Minibinder variants against a putative secreted glycosyl hydrolase

The target is a putative secreted glycosyl hydrolase from Gammaproteobacteria, or possibly one domain of it.

Target sequence: MADYTEGLANANRFEPGIITAGQPTAAQLEAAQAQGVKTVVNLRSDGEMKDFDEAALVKKTGMNYVHIPVAGPNDINEANARLLDEALVPGALPALVHCGSANRVGALIAYRARFIQHKNDHESMGLGIVAGLDPDGSLLDAVAQKIG

The site includes a target helix running from His122 to Val130 and a strand from Asn12 to Glu15. Around them lie loops carrying Asp3, Glu6, Pro135 and Asp136, and another helix carrying Leu140 and Asp141. The binder is a 67-residue helical minibinder.

Starting design: MSGEERRTLEFLAGILDRQLLYLGKLFVKTMEAAAESGSDEHRRDLIDMYLEAVEEAFKLVGEKAER

Structure prediction before any mutation:
Amino acid sequence: MADYTEGLANANRFEPGIITAGQPTAAQLEAAQAQGVKTVVNLRSDGEMKDFDEAALVKKTGMNYVHIPVAGPNDINEANARLLDEALVPGALPALVHCGSANRVGALIAYRARFIQHKNDHESMGLGIVAGLDPDGSLLDAVAQKIG
Amino acid sequence: MSGEERRTLEFLAGILDRQLLYLGKLFVKTMEAAAESGSDEHRRDLIDMYLEAVEEAFKLVGEKAER
Repeated sequence: MADYTEGLANANRFEPGIITAGQPTAAQLEAAQAQGVKTVVNLRSDGEMKDFDEAALVKKTGMNYVHIPVAGPNDINEANARLLDEALVPGALPALVHCGSANRVGALIAYRARFIQHKNDHESMGLGIVAGLDPDGSLLDAVAQKIG
Repeated sequence: MSGEERRTLEFLAGILDRQLLYLGKLFVKTMEAAAESGSDEHRRDLIDMYLEAVEEAFKLVGEKAER
């Protein structure tokens, strides 16, 4: 059976049971459900979504749908990091965590690692980068300021 | 090399590439702080912190390479 992450934009095997990525297609979300994914976490803001009603699709498949809109650096914060952490409890895995390109996913994961999981600033930034945080982008600088 | 193996290697290379870009930015910031420091001890502490970051980055890549 083909892995549902094949062709998935900017996909990363962040941890056992957690894939981070950019925007999946509707077909990729259906394949994820068929392959045992239980939870989809979407960090895109409402104004970004154009192609299909992701919430409706995910709910129709029976997967948990968690929407944590992150529009910019101010949304990389403790409240949203706790929502992400709650969405990723072991009973909710396997999970797919995505935004448009995984950049915001990586940013929120770094913040979660630092302040919810109590890891040091270096490990937290590394985990964010592994999860998709763009090391060449402005969001990296904003997150590094908050973490360190 | 199989298509799956090639995809896995490309995935790990992408992770390493992103880590190296971050370490390059961190290096510049560390050297700037060291140049502004008036203490040899403080400069050494800054360099040691950077080397720890390098070690952590390679550790994370190694963890992702395990199957």

Nothing here is measured in an assay; all structures and effects on binding are model predictions. Each trial alters the template, meaning the best design so far, and is compared with it.

Trial 1. F11V, in binder helix 1, is predicted to be deleterious. A large aromatic ring gives way to a small branched side chain, but neither this variant nor the starting design is placed reliably on the target, so contacts cannot explain the result. Phe11 stays.

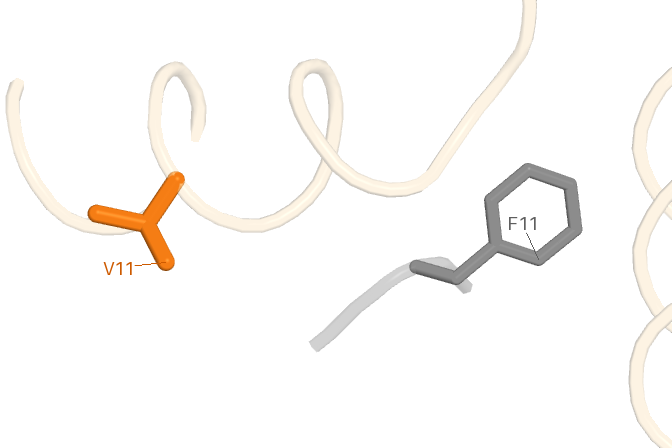
F11V with the old binder laid onto the new pose and no target residue near enough to draw; close-ups show old side chains gray, new ones orange and target residues blue. Throughout, dashed lines are the polar contacts of just the one model drawn; only those that persist from model to model count as bonds in the text.

Trial 2. With L21V, also in helix 1, predicted binding is stronger. The binder now adopts a defined position, with Val21 against the target's loop residue Pro135. A compact hydrophobic group may suit the proline ring, although there are no dependable Leu21 contacts for comparison. Val21 enters the template.

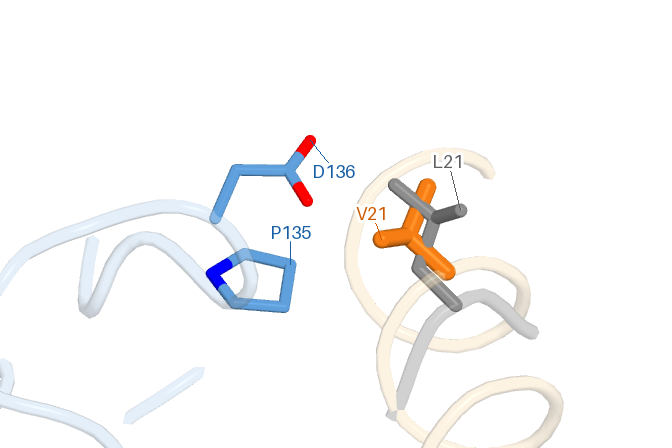
L21V beside target Pro135 and Asp136.

Trial 3. K64L, late in helix 2, is predicted to be very damaging. Lys64 donates a hydrogen bond to the backbone of target Phe14, which a leucine side chain cannot do. The variant has no dependable placement, suggesting that this bond helps tie helix 2 to the target strand. Lys64 is kept.

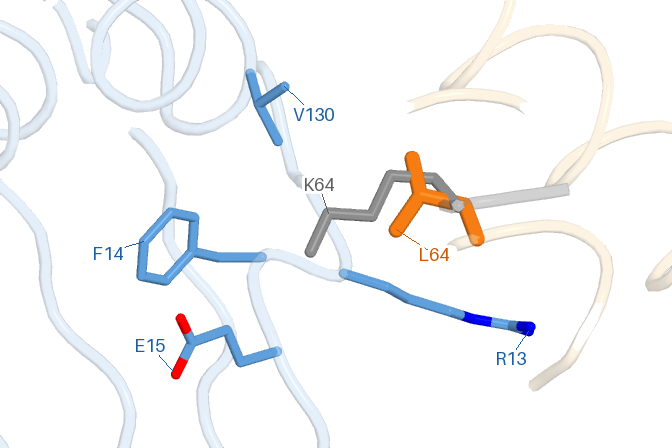
K64L laid onto the earlier pose, with target Arg13, Phe14, Glu15 and Val130.

Trial 4. The F11Q variant is predicted to bind far worse. In the current template, Phe11 lies against target Asn12 and Arg13, whereas with glutamine the docking becomes uncertain. A polar amide is probably a poor substitute for the ring's nonpolar surface. The change is dropped.

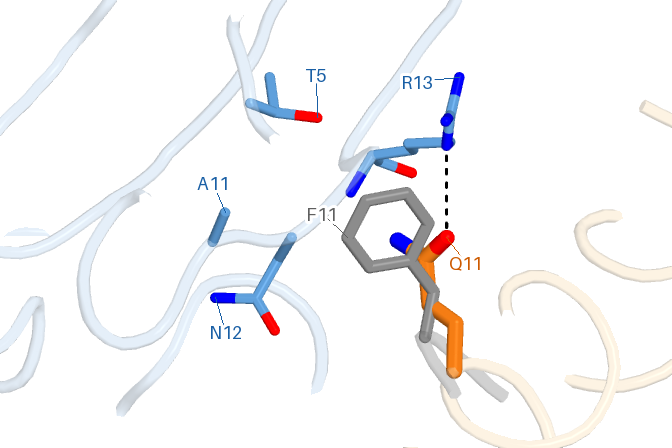
F11Q near target Thr5, Ala11, Asn12 and Arg13.

Trial 5. Combining F11E, Q19I and E56I makes predicted binding much weaker, and the template stands. Besides replacing the Phe11 ring, this removes the amide of Gln19, a helix 1 residue that hydrogen-bonds to the backbone of target Gly126 and touches Ile129. On helix 2, Glu56 rests on target His122 and the like-charged Glu123, so isoleucine might relieve a repulsion. The variant cannot be positioned with confidence, and no single change can be blamed.

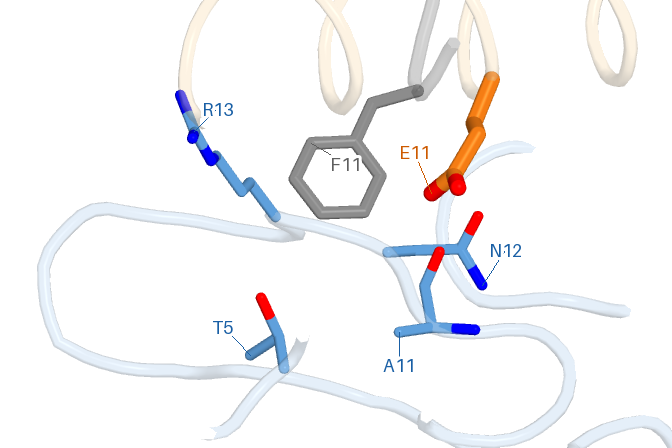
F11E laid onto the earlier pose, near target Thr5, Ala11, Asn12 and Arg13.

Trial 6. R18L, V21Y and E56Y together are predicted to be strongly deleterious. Arg18, in helix 1, hydrogen-bonds to target Asn12 and the backbones of Ile129 and Val130, and leans on Pro135. Leucine cannot supply those bonds, while the tyrosines add bulk where the template meets target Pro135, His122 and Glu123. Any of these could account for the lack of a clear binding mode. None is carried forward.

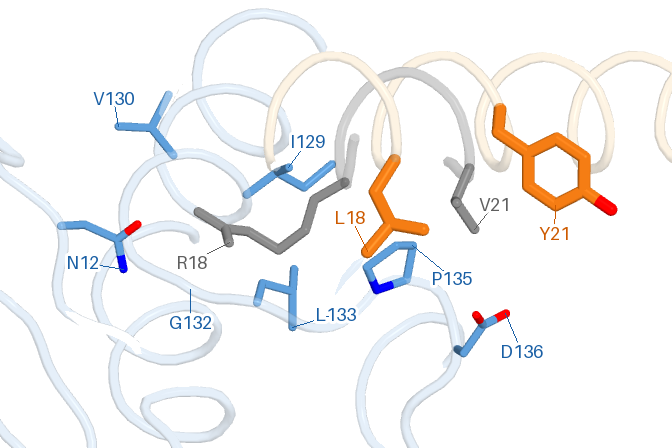
R18L and V21Y laid onto the earlier pose, with target residues including Asn12, Ile129, Val130 and Pro135.

Trial 7. K29E, farther along helix 1, gives far weaker predicted binding. Lys29 forms a salt bridge with target Asp141. Reversing the charge presumably turns attraction into repulsion, and the model no longer settles on a placement. The template retains Lys29.

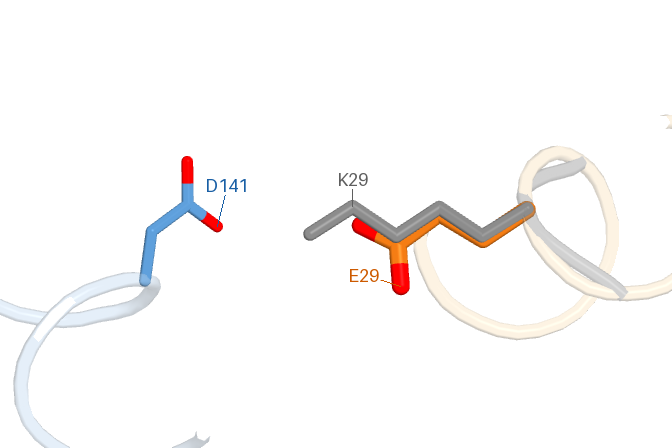
K29E laid onto the earlier pose, beside target Asp141.

Trial 8. I15Q, in helix 1, is predicted to be neutral. Glutamine preserves isoleucine's packing against target Val130 and adds a hydrogen bond to its backbone, while binder Lys64 gains packing with target Phe14. However, binder Arg7, Thr8 and Phe11 lose contacts with target Asp3, Arg13 and Asn12, respectively. The gains and losses may cancel. Ile15 stays.

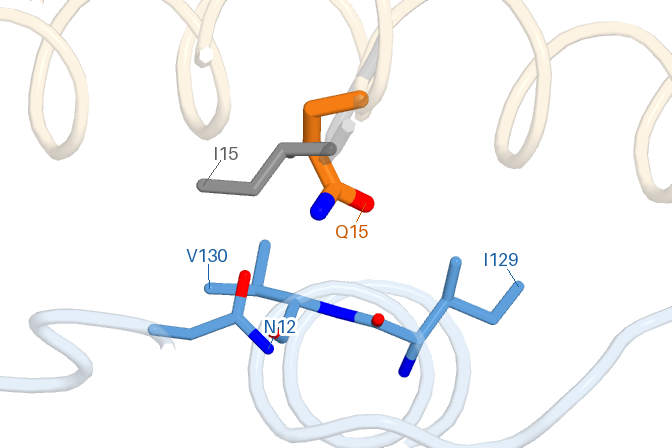
I15Q with target Asn12, Ile129 and Val130.

Trial 9. R67Q, at the binder's C-terminus, is predicted to be highly beneficial. Arg67 rests against target Pro16, whereas Gln67 hydrogen-bonds to the backbone of target Arg13. The shorter, neutral amide may fit the strand better, and removing a positive charge near Arg13 could also help. Gln67 joins the template.

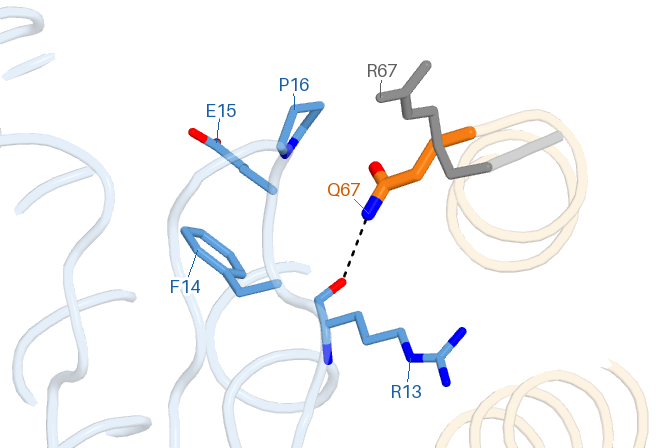
R67Q alongside target Arg13 through Pro16.

Trial 10. Predicted binding is weaker with Q67L. Leucine still contacts target Arg13 but gives up the hydrogen bond to its backbone. Since both side chains are uncharged, this suggests that the amide itself contributes in this template. Gln67 is kept.

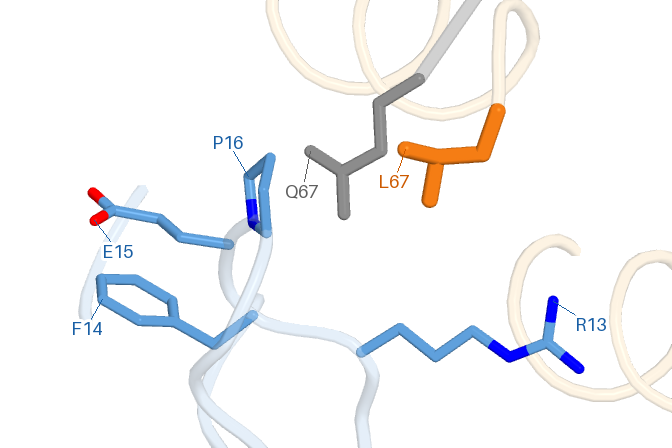
Q67L alongside target Arg13 through Pro16.

Trial 11. R18T is predicted to be severely damaging. Threonine can form hydrogen bonds, but is probably too short to link target Asn12 with the Ile129 and Val130 backbones as arginine does. Carbonyls exposed at the end of a helix are natural partners for a guanidinium group. No reliable complex emerges, and Arg18 remains.

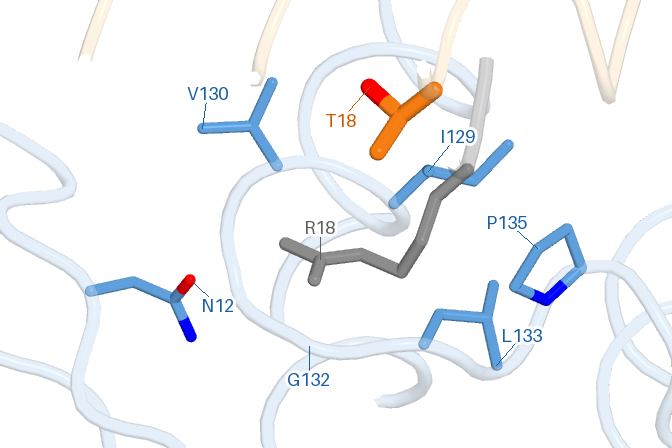
R18T among target Asn12, Ile129, Val130, Gly132, Leu133 and Pro135.

Trial 12. A variant carrying R7G, Y22R and Q67Y is predicted to bind much worse. In helix 1, Gly7 lacks arginine's salt bridge to target Asp3 and only grazes Glu6. Tyr22 had covered target Met125, Ile129 and Leu140; the binder now shifts, and Arg22 takes the hydrogen-bonding partners previously held by Arg18, which moves toward target Asn10 and Ala11. Tyr67 merely brushes target Arg13, and binder Thr8 and Ile15 lose their hold on target Arg13 and Val130. The individual effects cannot be separated, and all three changes are dropped.

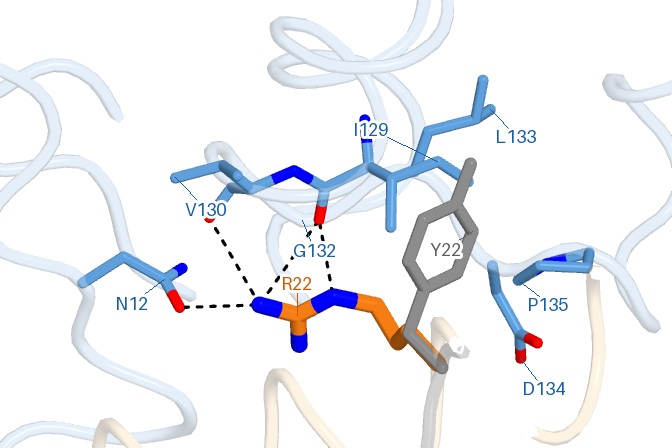
Y22R with the old binder laid onto the new pose, near target Asn12, Ile129, Val130, Gly132 and Pro135.

Trial 13. Y22H alone leaves predicted binding much weaker. Histidine is smaller and more polar than tyrosine, and likely covers the target's hydrophobic Met125, Ile129 and Leu140 patch poorly. The binder's position becomes uncertain, and Tyr22 stays.

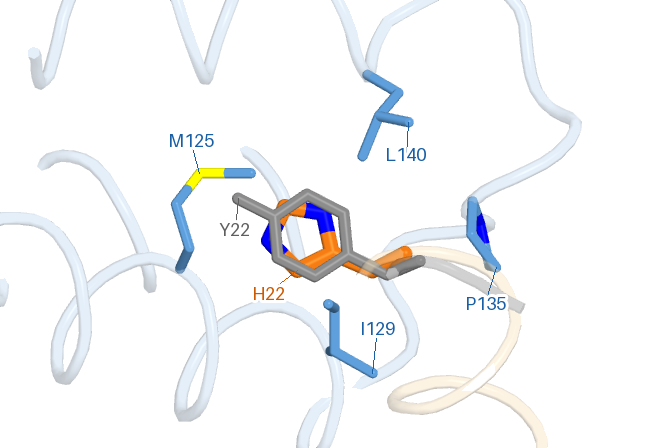
Y22H laid onto the earlier pose, with target Met125, Ile129, Pro135 and Leu140.

Trial 14. M49D, in helix 2, is predicted to be highly advantageous. Met49 hydrogen-bonds to target His122 through its backbone alone. Asp49 keeps that bond and adds one from its side chain, a carboxylate-to-imidazole pairing that plausibly explains the gain. This variant becomes the template.

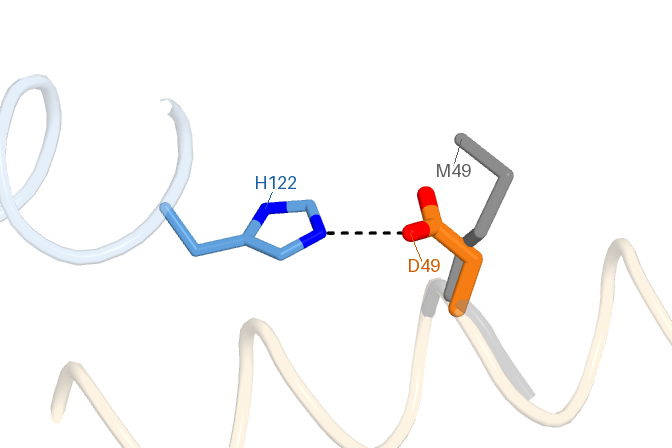
M49D beside target His122.

Trial 15. F11M is predicted to be tolerated, with binding about unchanged. Methionine maintains the packing against target Asn12 and Arg13 and extends it to Ala11. Binder Arg18 and Leu60 also pick up contacts with target Gly132 and Val130, without a net benefit. Given the valine and glutamine results, this position appears to need both reach and nonpolar character. The template keeps Phe11.

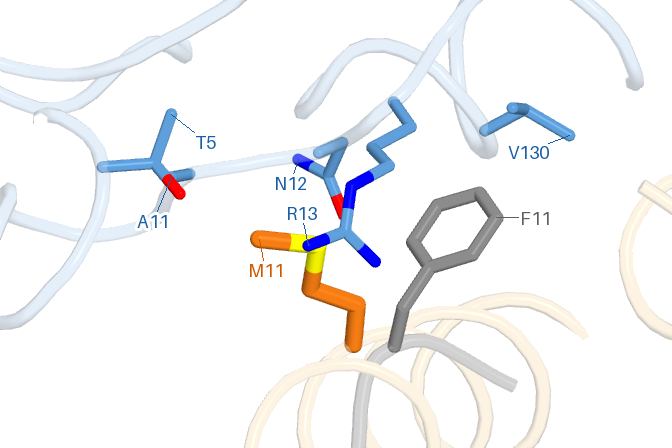
F11M with target Thr5, Ala11, Asn12, Arg13 and Val130.

Trial 16. With F11M, V21K and E56I together, the design is predicted to bind better. Met11 again spans target Ala11 to Arg13. Lys21 retains valine's contact with target Pro135 and adds a salt bridge to Asp136, while Ile56 sits on target His122 and Glu123 without glutamate's like charge. Binder Asp49 and Glu52 also gain packing against His122. Binder Glu4 loses both a salt bridge to target Arg13 and an unfavorable approach to Asp3, and Gln67 loses its hydrogen bond. As F11M alone is neutral, the changes at 21 and 56 are the likelier contributors, though neither is isolated. All three are carried forward.

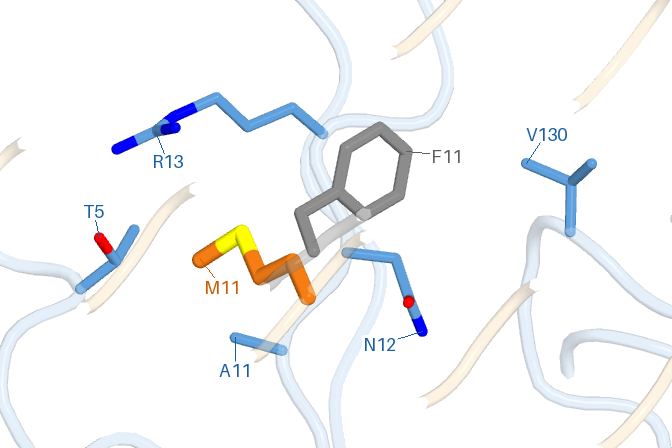
F11M in the combined variant, with target Thr5, Ala11, Asn12, Arg13 and Val130.

Trial 17. K59R, in helix 2, is predicted to be neutral. Lys59 has no consistent partner on the target, while Arg59 forms a salt bridge with target Glu123. The contacts do not explain why this brings no gain. Lys59 stays.

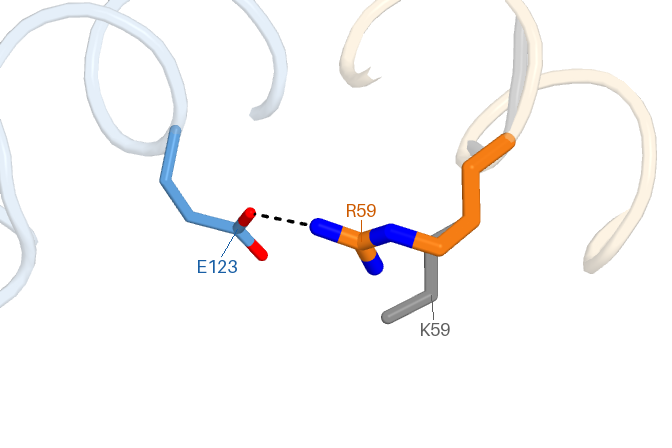
K59R beside target Glu123.

The best design overall comes from trial 16. It differs from the start by F11M, L21K, M49D, E56I and R67Q, has a confidently modelled interface, and is predicted to bind far better.

Final design: MSGEERRTLEMLAGILDRQLKYLGKLFVKTMEAAAESGSDEHRRDLIDDYLEAVEIAFKLVGEKAEQ

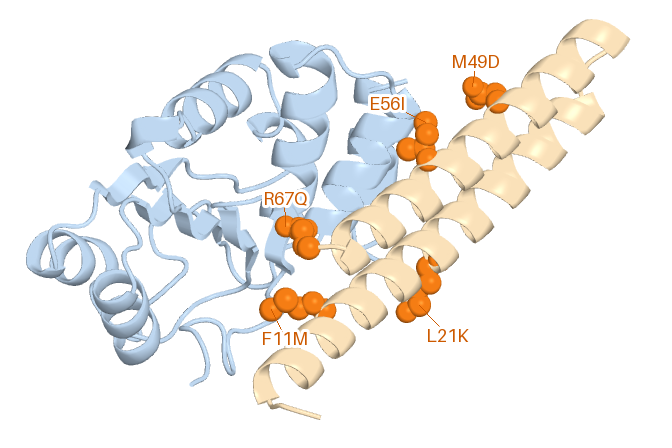
The final complex, with the target pale blue, the binder pale orange and side chains that differ from the start as orange spheres.

Against this target, the predictions favor a first helix with a long hydrogen-bond donor, Arg18, reaching target Asn12 and the Ile129 and Val130 backbones. They also favor a large aromatic, Tyr22, on the hydrophobic patch, a positive Lys29 opposite target Asp141, and phenylalanine or methionine at binder position 11. Binder Lys21 and Lys25 pair with target Asp136, and binder Arg7, Thr8 and Gln19 add polar contacts, although their separate contributions are untested.

From helix 2 onward, the predictions favor Asp49 to bond with target His122, Lys64 to bond with the target strand's backbone, and glutamine over arginine or leucine at position 67. An uncharged residue at 56 may suit the neighboring target Glu123. They disfavor a short side chain at binder position 18, histidine at 22, an acid at 29, leucine at 64, and small or polar residues at 11. An added hydrogen bond or salt bridge, as at positions 15 and 59, does not by itself ensure stronger predicted binding.